Designing a minibinder against an SMI1/KNR4 family protein

The target is an SMI1/KNR4 family protein from Paracidovorax, and the sequence used may be just one domain of it.

Target sequence: MQKTKISELLDACSVLNLPAKEISAENFEDKKNEIFKKFRPEQTVNHYSIGGDSIVLPTEDYEFTLFENFPDIGFLLFFGNDSKEGCLSIEGLSKLSKIMENCYGMEYFVSEQDASFLISVNWYVINLQGAAKEWMPR

Starting binder, 66 residues: MNFTLEELEEMREELKSAAREFMQFLDELYAELGLLTEEEYEEIKDEFRYIVNQIIKEILRGEREQ

Co-folded model of the target and the binder:
Amino acid sequence: MQKTKISELLDACSVLNLPAKEISAENFEDKKNEIFKKFRPEQTVNHYSIGGDSIVLPTEDYEFTLFENFPDIGFLLFFGNDSKEGCLSIEGLSKLSKIMENCYGMEYFVSEQDASFLISVNWYVINLQGAAKEWMPR
Amino acid sequence: MNFTLEELEEMREELKSAAREFMQFLDELYAELGLLTEEEYEEIKDEFRYIVNQIIKEILRGEREQ
Repeated sequence: MQKTKISELLDACSVLNLPAKEISAENFEDKKNEIFKKFRPEQTVNHYSIGGDSIVLPTEDYEFTLFENFPDIGFLLFFGNDSKEGCLSIEGLSKLSKIMENCYGMEYFVSEQDASFLISVNWYVINLQGAAKEWMPR
Repeated sequence: MNFTLEELEEMREELKSAAREFMQFLDELYAELGLLTEEEYEEIKDEFRYIVNQIIKEILRGEREQ
């Protein structure tokens, strides 16, 4: 019974034995607004774009490999303003690629409690902003 | 009927490729041709993704059983 993106993600985390906690849309709204105000992502017809100073990578080439080299920190996974869903708090950002192997085609955002970075993923591009730009393995 | 691990992996990759082609077409209908409302576009996009992902998960389950 998977009717939401959060439920799909929870099932993927369960298969991988990864701790995850759901945060309701109501309880996440202030944090989501803080993150979006700081990084100012722009919506386009084909994808969410991050304005300003970002690193842009093709999703097809990076979606299942990129995050393995990222710090193994806790993160917040959430969706754009057109979604009614909340947020999922997950431990282990380095495991995000494995989670998404079980949630193909999902478009989402990743940040953390202090809003030090924003990662934006759609069908076409992954955008890295803030501290995440420093995590590229080259 | 018994698929090898390599055949299952190829099926997953072919499905992903086909899904990306469909998404490009859907984006054209919405952005270039104006044939869909934003609500219609988002709904079709979400439903398509969900269906594709269900098939991918079945293929992944088959791979684990090899």

The site is made mostly of loops, with the target's aromatic Phe64, Tyr104, Trp123 and Tyr124 lying among acidic residues such as Glu8, Glu60, Glu63 and Glu107. The binder faces it with two helices. All structures and binding effects here come from prediction, and none is measured. Each mutant is made from the best design so far and compared with it, beginning with the starting binder.

1. Problem: What does Y41W, in the binder's second helix, do? Solution: Computed binding goes down, and Tyr41 stays. Neither ring has a lasting contact with the target. Elsewhere, binder Arg49 loses its hydrogen bond to the backbone of target Tyr104, and binder Glu42 comes near the like-charged target Glu107. The larger ring may therefore act indirectly, by shifting the helix.

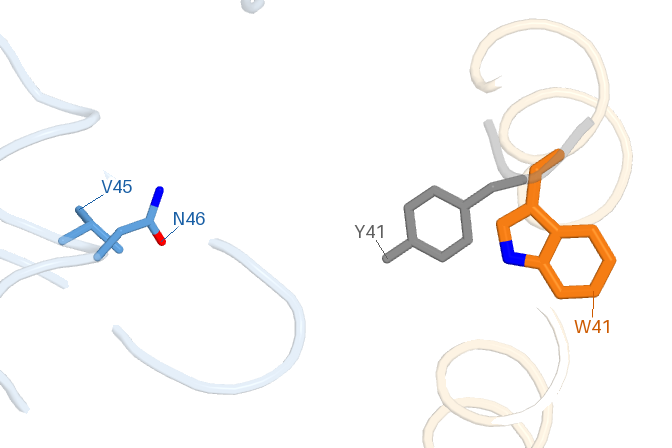
Y41W near target Val45 and Asn46, with the old side chain gray, the new one orange and the target's residues blue. These views use one predicted model apiece and draw its polar contacts as dashes; the discussion ignores those that don't recur across predictions.

2. Problem: How does R20L, in the first helix, affect the design? Solution: Predicted affinity decreases sharply, so the mutation is dropped. Binder Arg20 lies against target Glu60 and Trp123, forms a salt bridge with Glu63 and hydrogen bonds to the Trp123 backbone. Leucine's side chain can make neither polar link, and the mutant finds no reliable placement. This version of the binder seems to depend on those links.

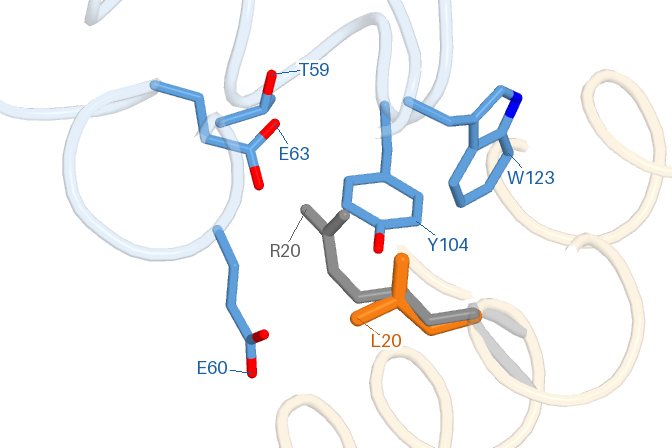
R20L laid onto the earlier design's pose, beside target Glu60, Glu63, Tyr104 and Trp123.

3. Problem: What happens with R20S at the same position? Solution: It is expected to hurt badly, and Arg20 remains. The complex cannot be modelled with confidence. Serine is polar, but probably too short to reach target Glu63 or cover Trp123 as arginine does.

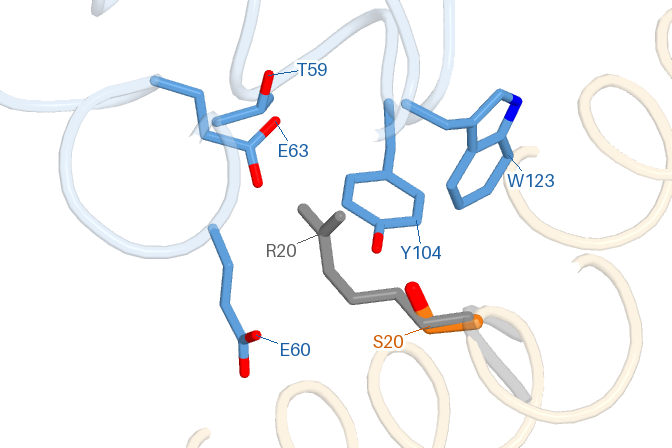
R20S laid onto the earlier design's pose, beside target Glu60, Glu63, Tyr104 and Trp123.

4. Problem: How does a mutant with A19R in the first helix and E42D and R49S in the second fare? Solution: The set is predicted to be very damaging and is discarded. Its position on the target is uncertain. Serine gives up binder Arg49's salt bridge to target Glu8 and its hold on the loop from Tyr104 to Met106, while arginine may crowd the spot where binder Ala19 meets target Trp123. Aspartate at 42 retains a negative charge that lay near target Asp82. No single mutation can be blamed.

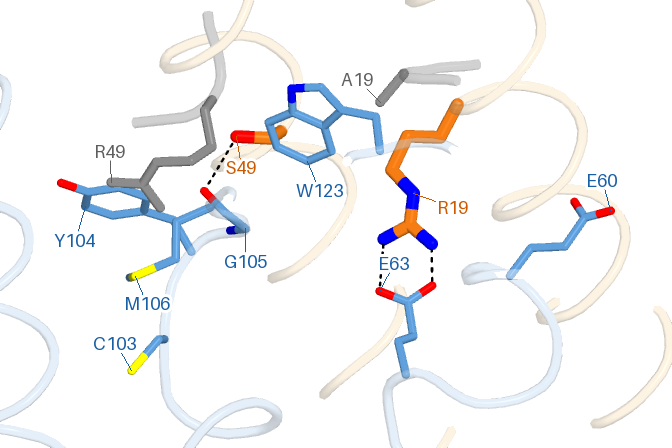
R49S and A19R, with target Glu60, Glu63, Tyr104, Met106 and Trp123.

5. Problem: What is the effect of K16M, in the first helix? Solution: Computed binding falls, so Lys16 is retained. Methionine rests against target Phe64 and Tyr104 just as lysine does, and the contacts do not explain the drop. Lysine's positive charge may suit the acidic surroundings.

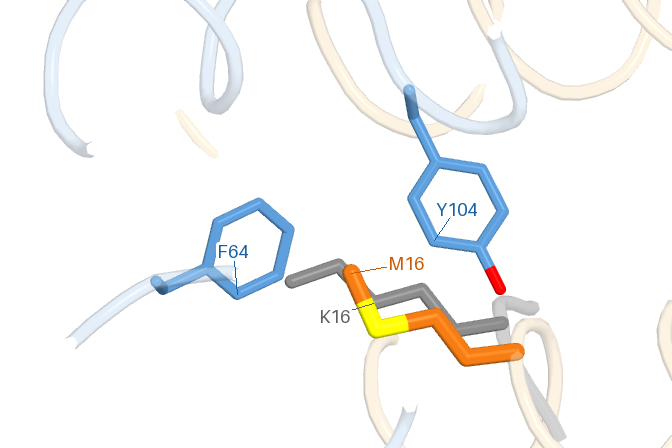
K16M beside target Phe64 and Tyr104.

6. Problem: What do K45I, Y50M and N53K do together in the second helix? Solution: Predicted affinity decreases greatly, and none is adopted. No dependable binding arrangement emerges. Isoleucine cannot reproduce binder Lys45's salt bridge to target Glu107, and methionine replaces a ring lying against target Gln2 and Glu8. Lysine is a poor mimic of binder Asn53, whose compact amide hydrogen bonds to target Glu8 and the backbone of Asn102 and Tyr104. Any of these changes could contribute.

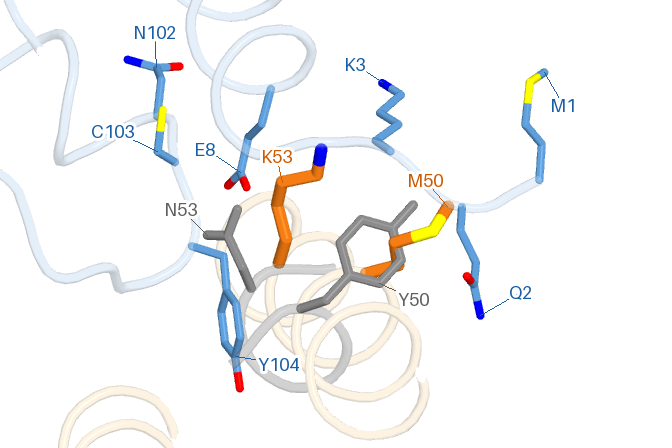
N53K and Y50M, with target Gln2, Glu8, Asn102, Cys103 and Tyr104.

7. Problem: Does L60I, late in the second helix, change anything? Solution: It is expected to hurt, and Leu60 stays. Leucine only grazes target Glu101 and Asn102, and isoleucine has no persistent contact. So small a difference explains little, though isoleucine's branching next to the backbone generally suits a helix less well.

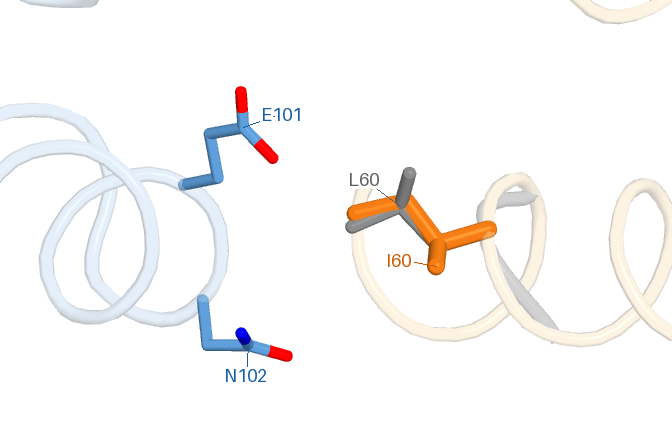
L60I near target Glu101 and Asn102.

8. Problem: What follows from Y30D in the first helix with K45N and D46E in the second? Solution: Computed binding goes far down, and the mutant is set aside. It has no convincing placement. Asparagine removes the positive charge that binder Lys45 pairs with target Glu107, whereas glutamate preserves the negative charge that binder Asp46 pairs with target Lys5. Binder Tyr30 has no regular target contact here. Making the binder more negative against an acidic site is a plausible cause, but the mutations are not separated.

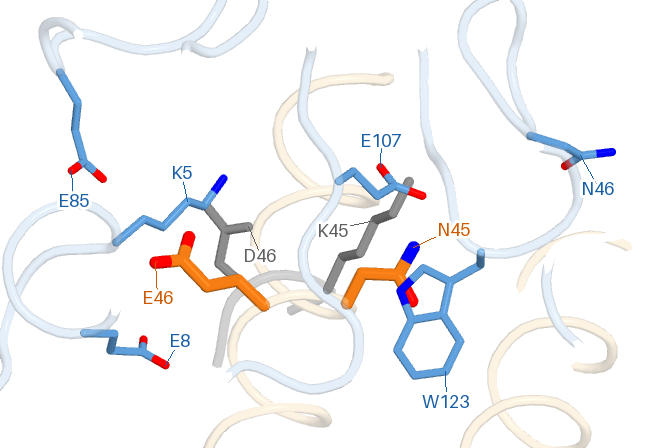
K45N and D46E laid onto the earlier design's pose, with target Lys5, Glu8 and Glu107.

9. Problem: How does the binder respond to K16E? Solution: The mutation is predicted to be severely damaging and is not kept. Lysine's contacts with target Phe64 and Tyr104 give way to an unresolved pose. Neutral methionine fares worse than lysine and negative glutamate worse still, which suggests that charge matters at binder position 16.

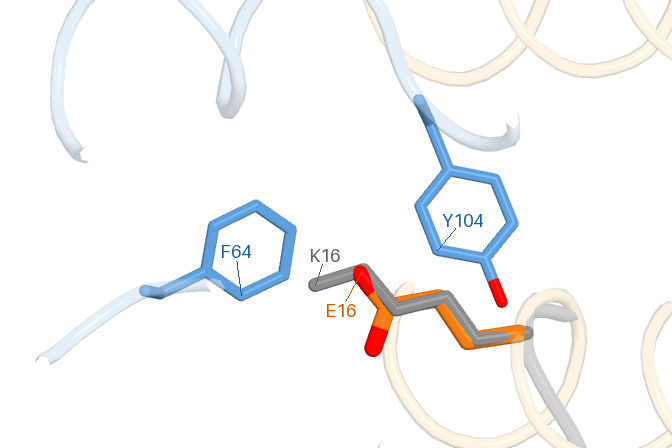
K16E laid onto the earlier design's pose, beside target Phe64 and Tyr104.

10. Problem: What comes of Q24R in the first helix with D46E and I56W in the second? Solution: Predicted affinity increases, and all three are carried forward. Where binder Ile56 touches only target Tyr104, tryptophan also reaches Phe64 and hydrogen bonds to the Glu101 backbone. Binder Gln24 only brushes target Tyr124, but Arg24 lies against it and hydrogen bonds to it through its own backbone. Binder Glu46 keeps the salt bridge to target Lys5. Fuller coverage of the aromatic rings probably outweighs the loss of binder Tyr50's contact with target Glu8 and binder Asn53's bond to the Asn102 backbone, though the credit belongs to the set.

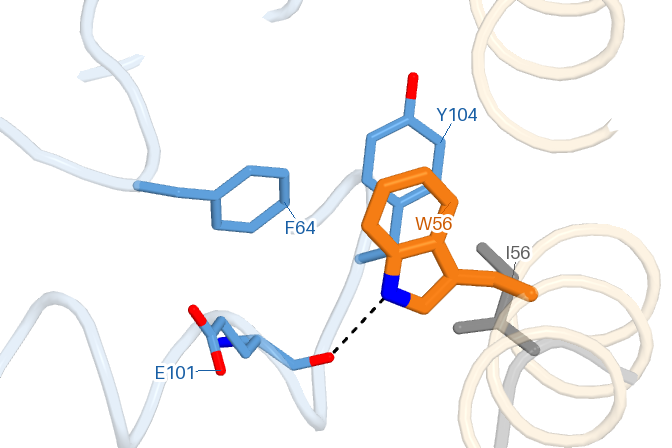
I56W with target Phe64, Glu101 and Tyr104.

11. Problem: How do M23F in the first helix and E46M and R49Y in the second perform? Solution: They are expected to hurt a great deal and are rejected. The prediction settles on no clear complex. The salt bridges from binder Glu46 to target Lys5 and from binder Arg49 to target Glu8 are no longer possible. A rigid ring also replaces the flexible binder Met23 against target Trp123. Lost charge pairing, crowding or both may be responsible.

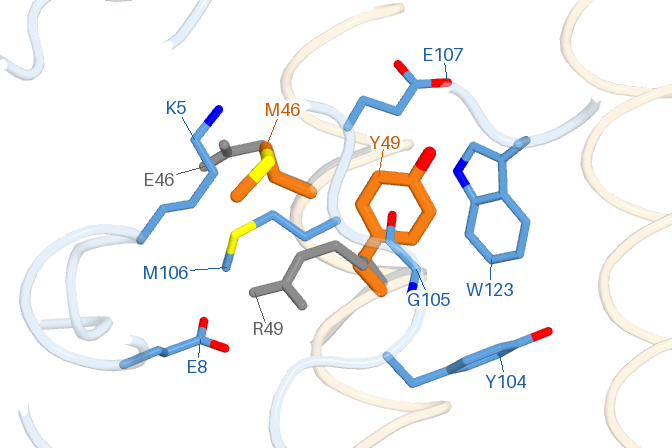
R49Y and E46M laid onto the earlier design's pose, with target Lys5, Glu8, Tyr104 and Trp123.

12. Problem: What does K57N, in the second helix, do? Solution: Computed binding goes up, and this mutant becomes the best design so far. Lysine hardly meets target Asn102, while asparagine sits against it and hydrogen bonds to both its side chain and its backbone. A short amide, able to donate and accept hydrogen bonds, appears well matched to this spot. Farther off, binder Asp27 trades contact with target Asn46 for Tyr124, and binder Tyr30 leaves target Val45.

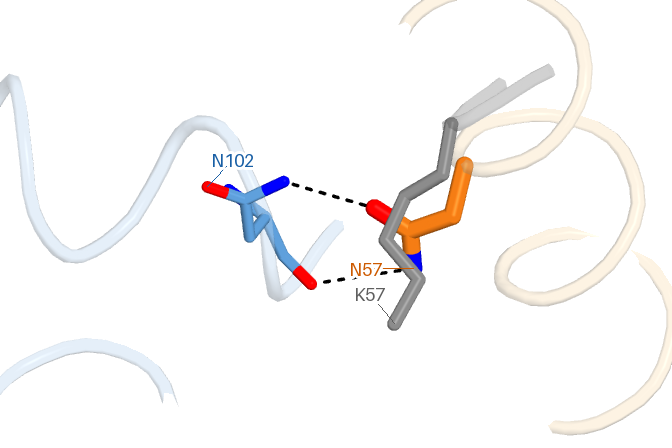
K57N beside target Asn102.

13. Problem: What is the result of R20Y and M23Y in the first helix with Y50V in the second? Solution: Predicted affinity decreases steeply, and the set is dropped. Both new tyrosines touch target Trp123, but binder Arg20's polar links and binder Met23's backbone bond to target Tyr124 disappear. Valine loses binder Tyr50's contacts with target Met1 and Gln2. Binder Phe48 also leaves target Trp123, and binder Arg49 and Asn57 lose hydrogen bonds. Despite new contacts at target Val45 and Glu101, the bulky rings may be unseating the helices.

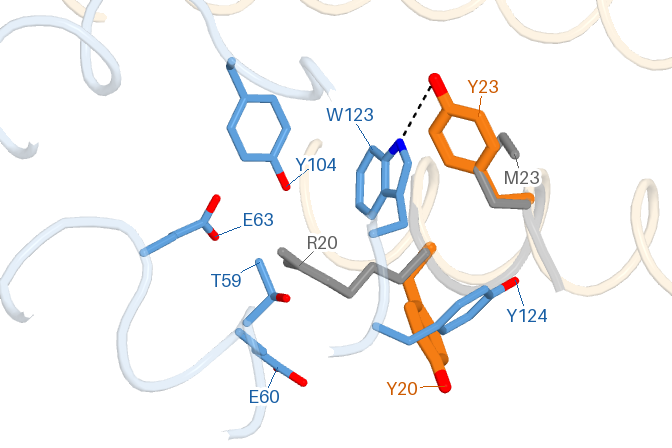
R20Y and M23Y, with target Glu60, Glu63, Trp123 and Tyr124.

14. Problem: How does the second helix take K45S, R49K and Y50E? Solution: The combination is predicted to be highly damaging and is not retained. Binder Ser45 loses the salt bridge to target Glu107. Binder Lys49 takes over that partner and touches Trp123, abandoning arginine's links to Glu8 and the Tyr104 loop, while binder Glu50 only skims target Gln2. The first helix also loses contacts with target Tyr124. Keeping a positive charge at 49 is not enough in this combination, perhaps because lysine lacks arginine's broad hydrogen bonding group.

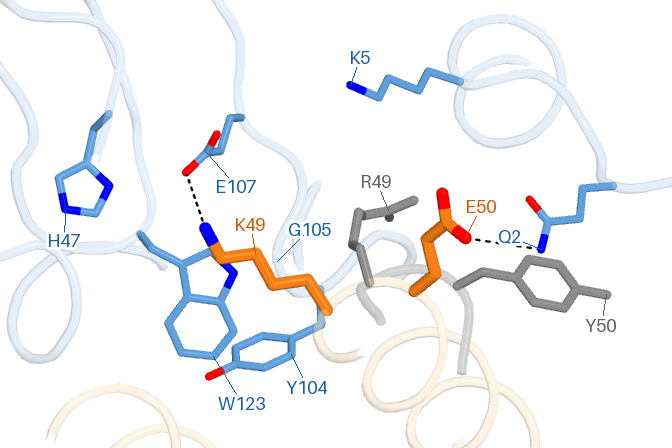
R49K and Y50E, with target Gln2, Tyr104, Glu107 and Trp123.

15. Problem: What happens with F48Q, in the second helix? Solution: Computed binding drops a long way, so Phe48 stays. Phenylalanine leans on target Trp123, which glutamine scarcely reaches. Binder Arg24, Arg49 and Asn57 lose hydrogen bonds to target Tyr124, Tyr104 and Asn102 respectively, and binder Glu46 approaches the like-charged target Glu8. Such scattered changes suggest that the hydrophobic ring helps hold the binder in shape.

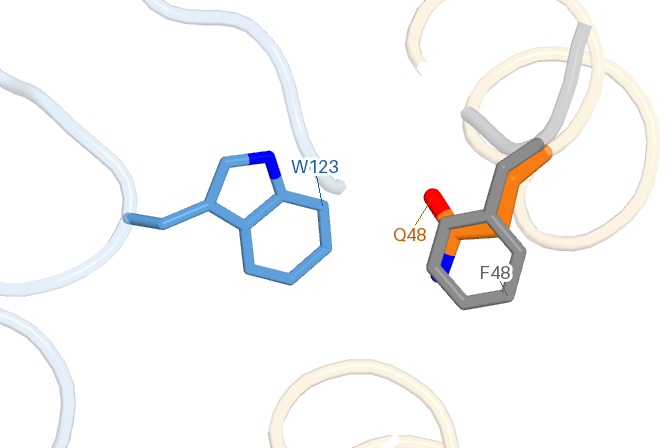
F48Q beside target Trp123.

16. Problem: What is the effect of Y50Q, in the second helix? Solution: It is predicted to be tolerated, with essentially no change, and the best design so far keeps Tyr50. Glutamine still lies against target Gln2 and hydrogen bonds to the backbone of Lys3 instead of Met1, apparently an even exchange. Binder Phe48 loses touch with target Trp123, so that contact alone is unlikely to explain the F48Q result.

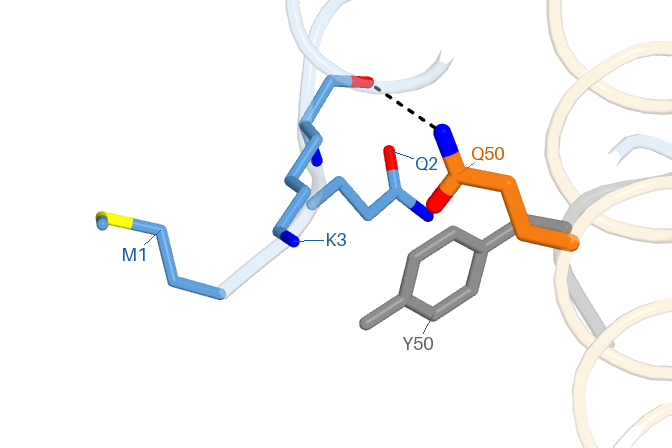
Y50Q with target Met1, Gln2 and Lys3.

17. Problem: How does a mutant with R24I and D27W in the first helix and W56E in the second fare? Solution: These mutations are expected to hurt severely and are discarded. No trustworthy pose remains. Binder Arg24 and Asp27 both touch and hydrogen bond to target Tyr124, and their hydrophobic replacements may fit poorly there. Glutamate replaces the ring covering target Phe64 and Tyr104 and would put negative charge near Glu101. The individual costs are unknown.

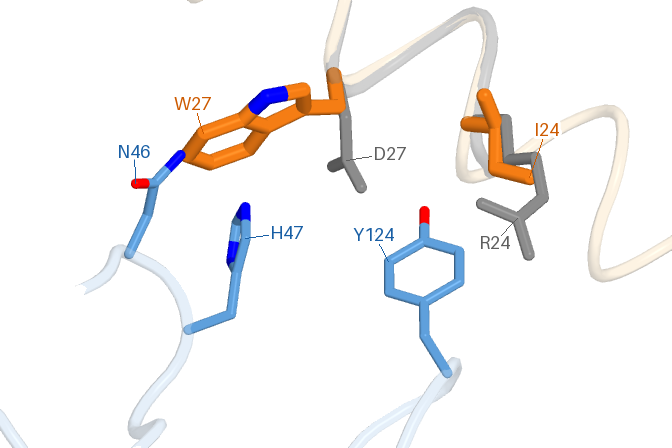
D27W and R24I laid onto the earlier design's pose, with target Asn46, His47 and Tyr124.

18. Problem: What does R20L do in the binder that now carries Arg24, Glu46, Trp56 and Asn57? Solution: It is predicted to be advantageous and is carried forward. Leucine gives up arginine's salt bridge to target Glu63 and its hydrogen bonds to Tyr104 and the Trp123 backbone. It keeps contact with Glu60 and Trp123 and adds Tyr124, while binder Arg49 also comes to touch Trp123. The same mutation lowers computed binding sharply in the starting binder. Possibly the contacts gained since then hold the pose, letting a hydrophobic side chain benefit from the neighboring rings.

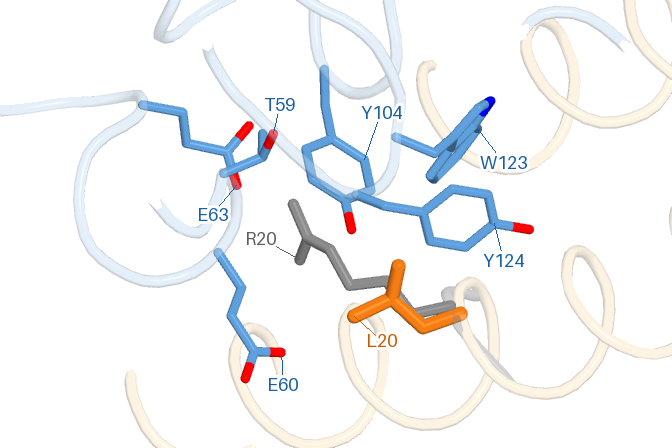
R20L with target Glu60, Glu63, Tyr104, Trp123 and Tyr124.

19. Problem: What do M23F and A31S in the first helix do together with N57S in the second? Solution: Predicted affinity decreases greatly, and none is kept. The binder can no longer be placed reliably. Phenylalanine may crowd the place where binder Met23 meets target Trp123, and serine adds polarity where binder Ala31 touches target Val45. At 57, serine may be too short to reproduce asparagine's bonds to target Asn102. Every mutant with a ring at 23 fares poorly, but each also has other mutations.

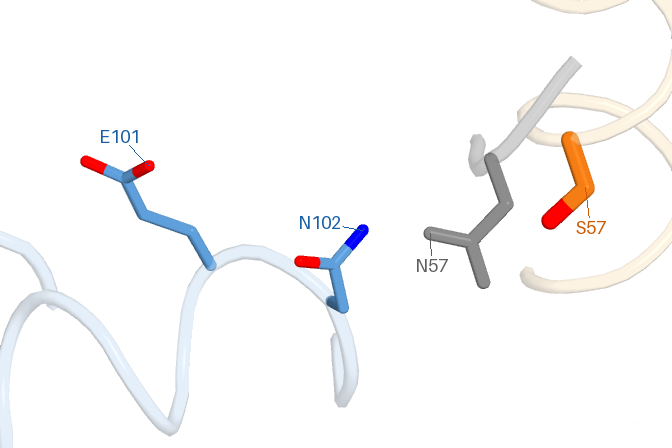
N57S laid onto the earlier design's pose, beside target Glu101 and Asn102.

The best design overall is mutant 18, which carries R20L, Q24R, D46E, I56W and K57N. Its interface is modelled with confidence, and its predicted binding is far better than that of the starting binder.

Final binder: MNFTLEELEEMREELKSAALEFMRFLDELYAELGLLTEEEYEEIKEEFRYIVNQIWNEILRGEREQ

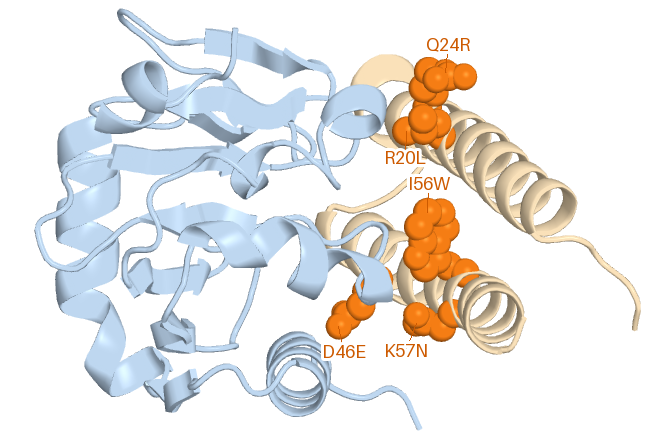
The whole final complex, with the target pale blue, the binder pale orange and the side chains that differ from the start as orange spheres.

The predictions favor a binder that covers this target's aromatic residues. Binder Ala19, Leu20, Met23 and Phe48 surround target Trp123, binder Leu20, Arg24 and Asp27 meet Tyr124, and binder Val52 and Trp56 cover Tyr104, with Trp56 also reaching Phe64. Position 20 depends on context, preferring arginine in the starting binder and leucine in the improved one.

Around these rings, the predictions favor positive side chains facing the target's acids. In the final model, binder Lys16 pairs with target Glu63, Lys45 with Glu107 and Arg49 with Glu8. Short amides at binder positions 53 and 57 suit the target's Asn102 to Tyr104 stretch, and position 50 accepts tyrosine or glutamine.

Single mutations argue against neutralizing or reversing the charge at binder position 16, and against serine at 20, tryptophan at 41, glutamine at 48 and isoleucine at 60. With less certainty, since the evidence comes from combined mutations, the predictions also discourage rings at 23 and replacing Lys45, Arg49, Asn53 or Trp56.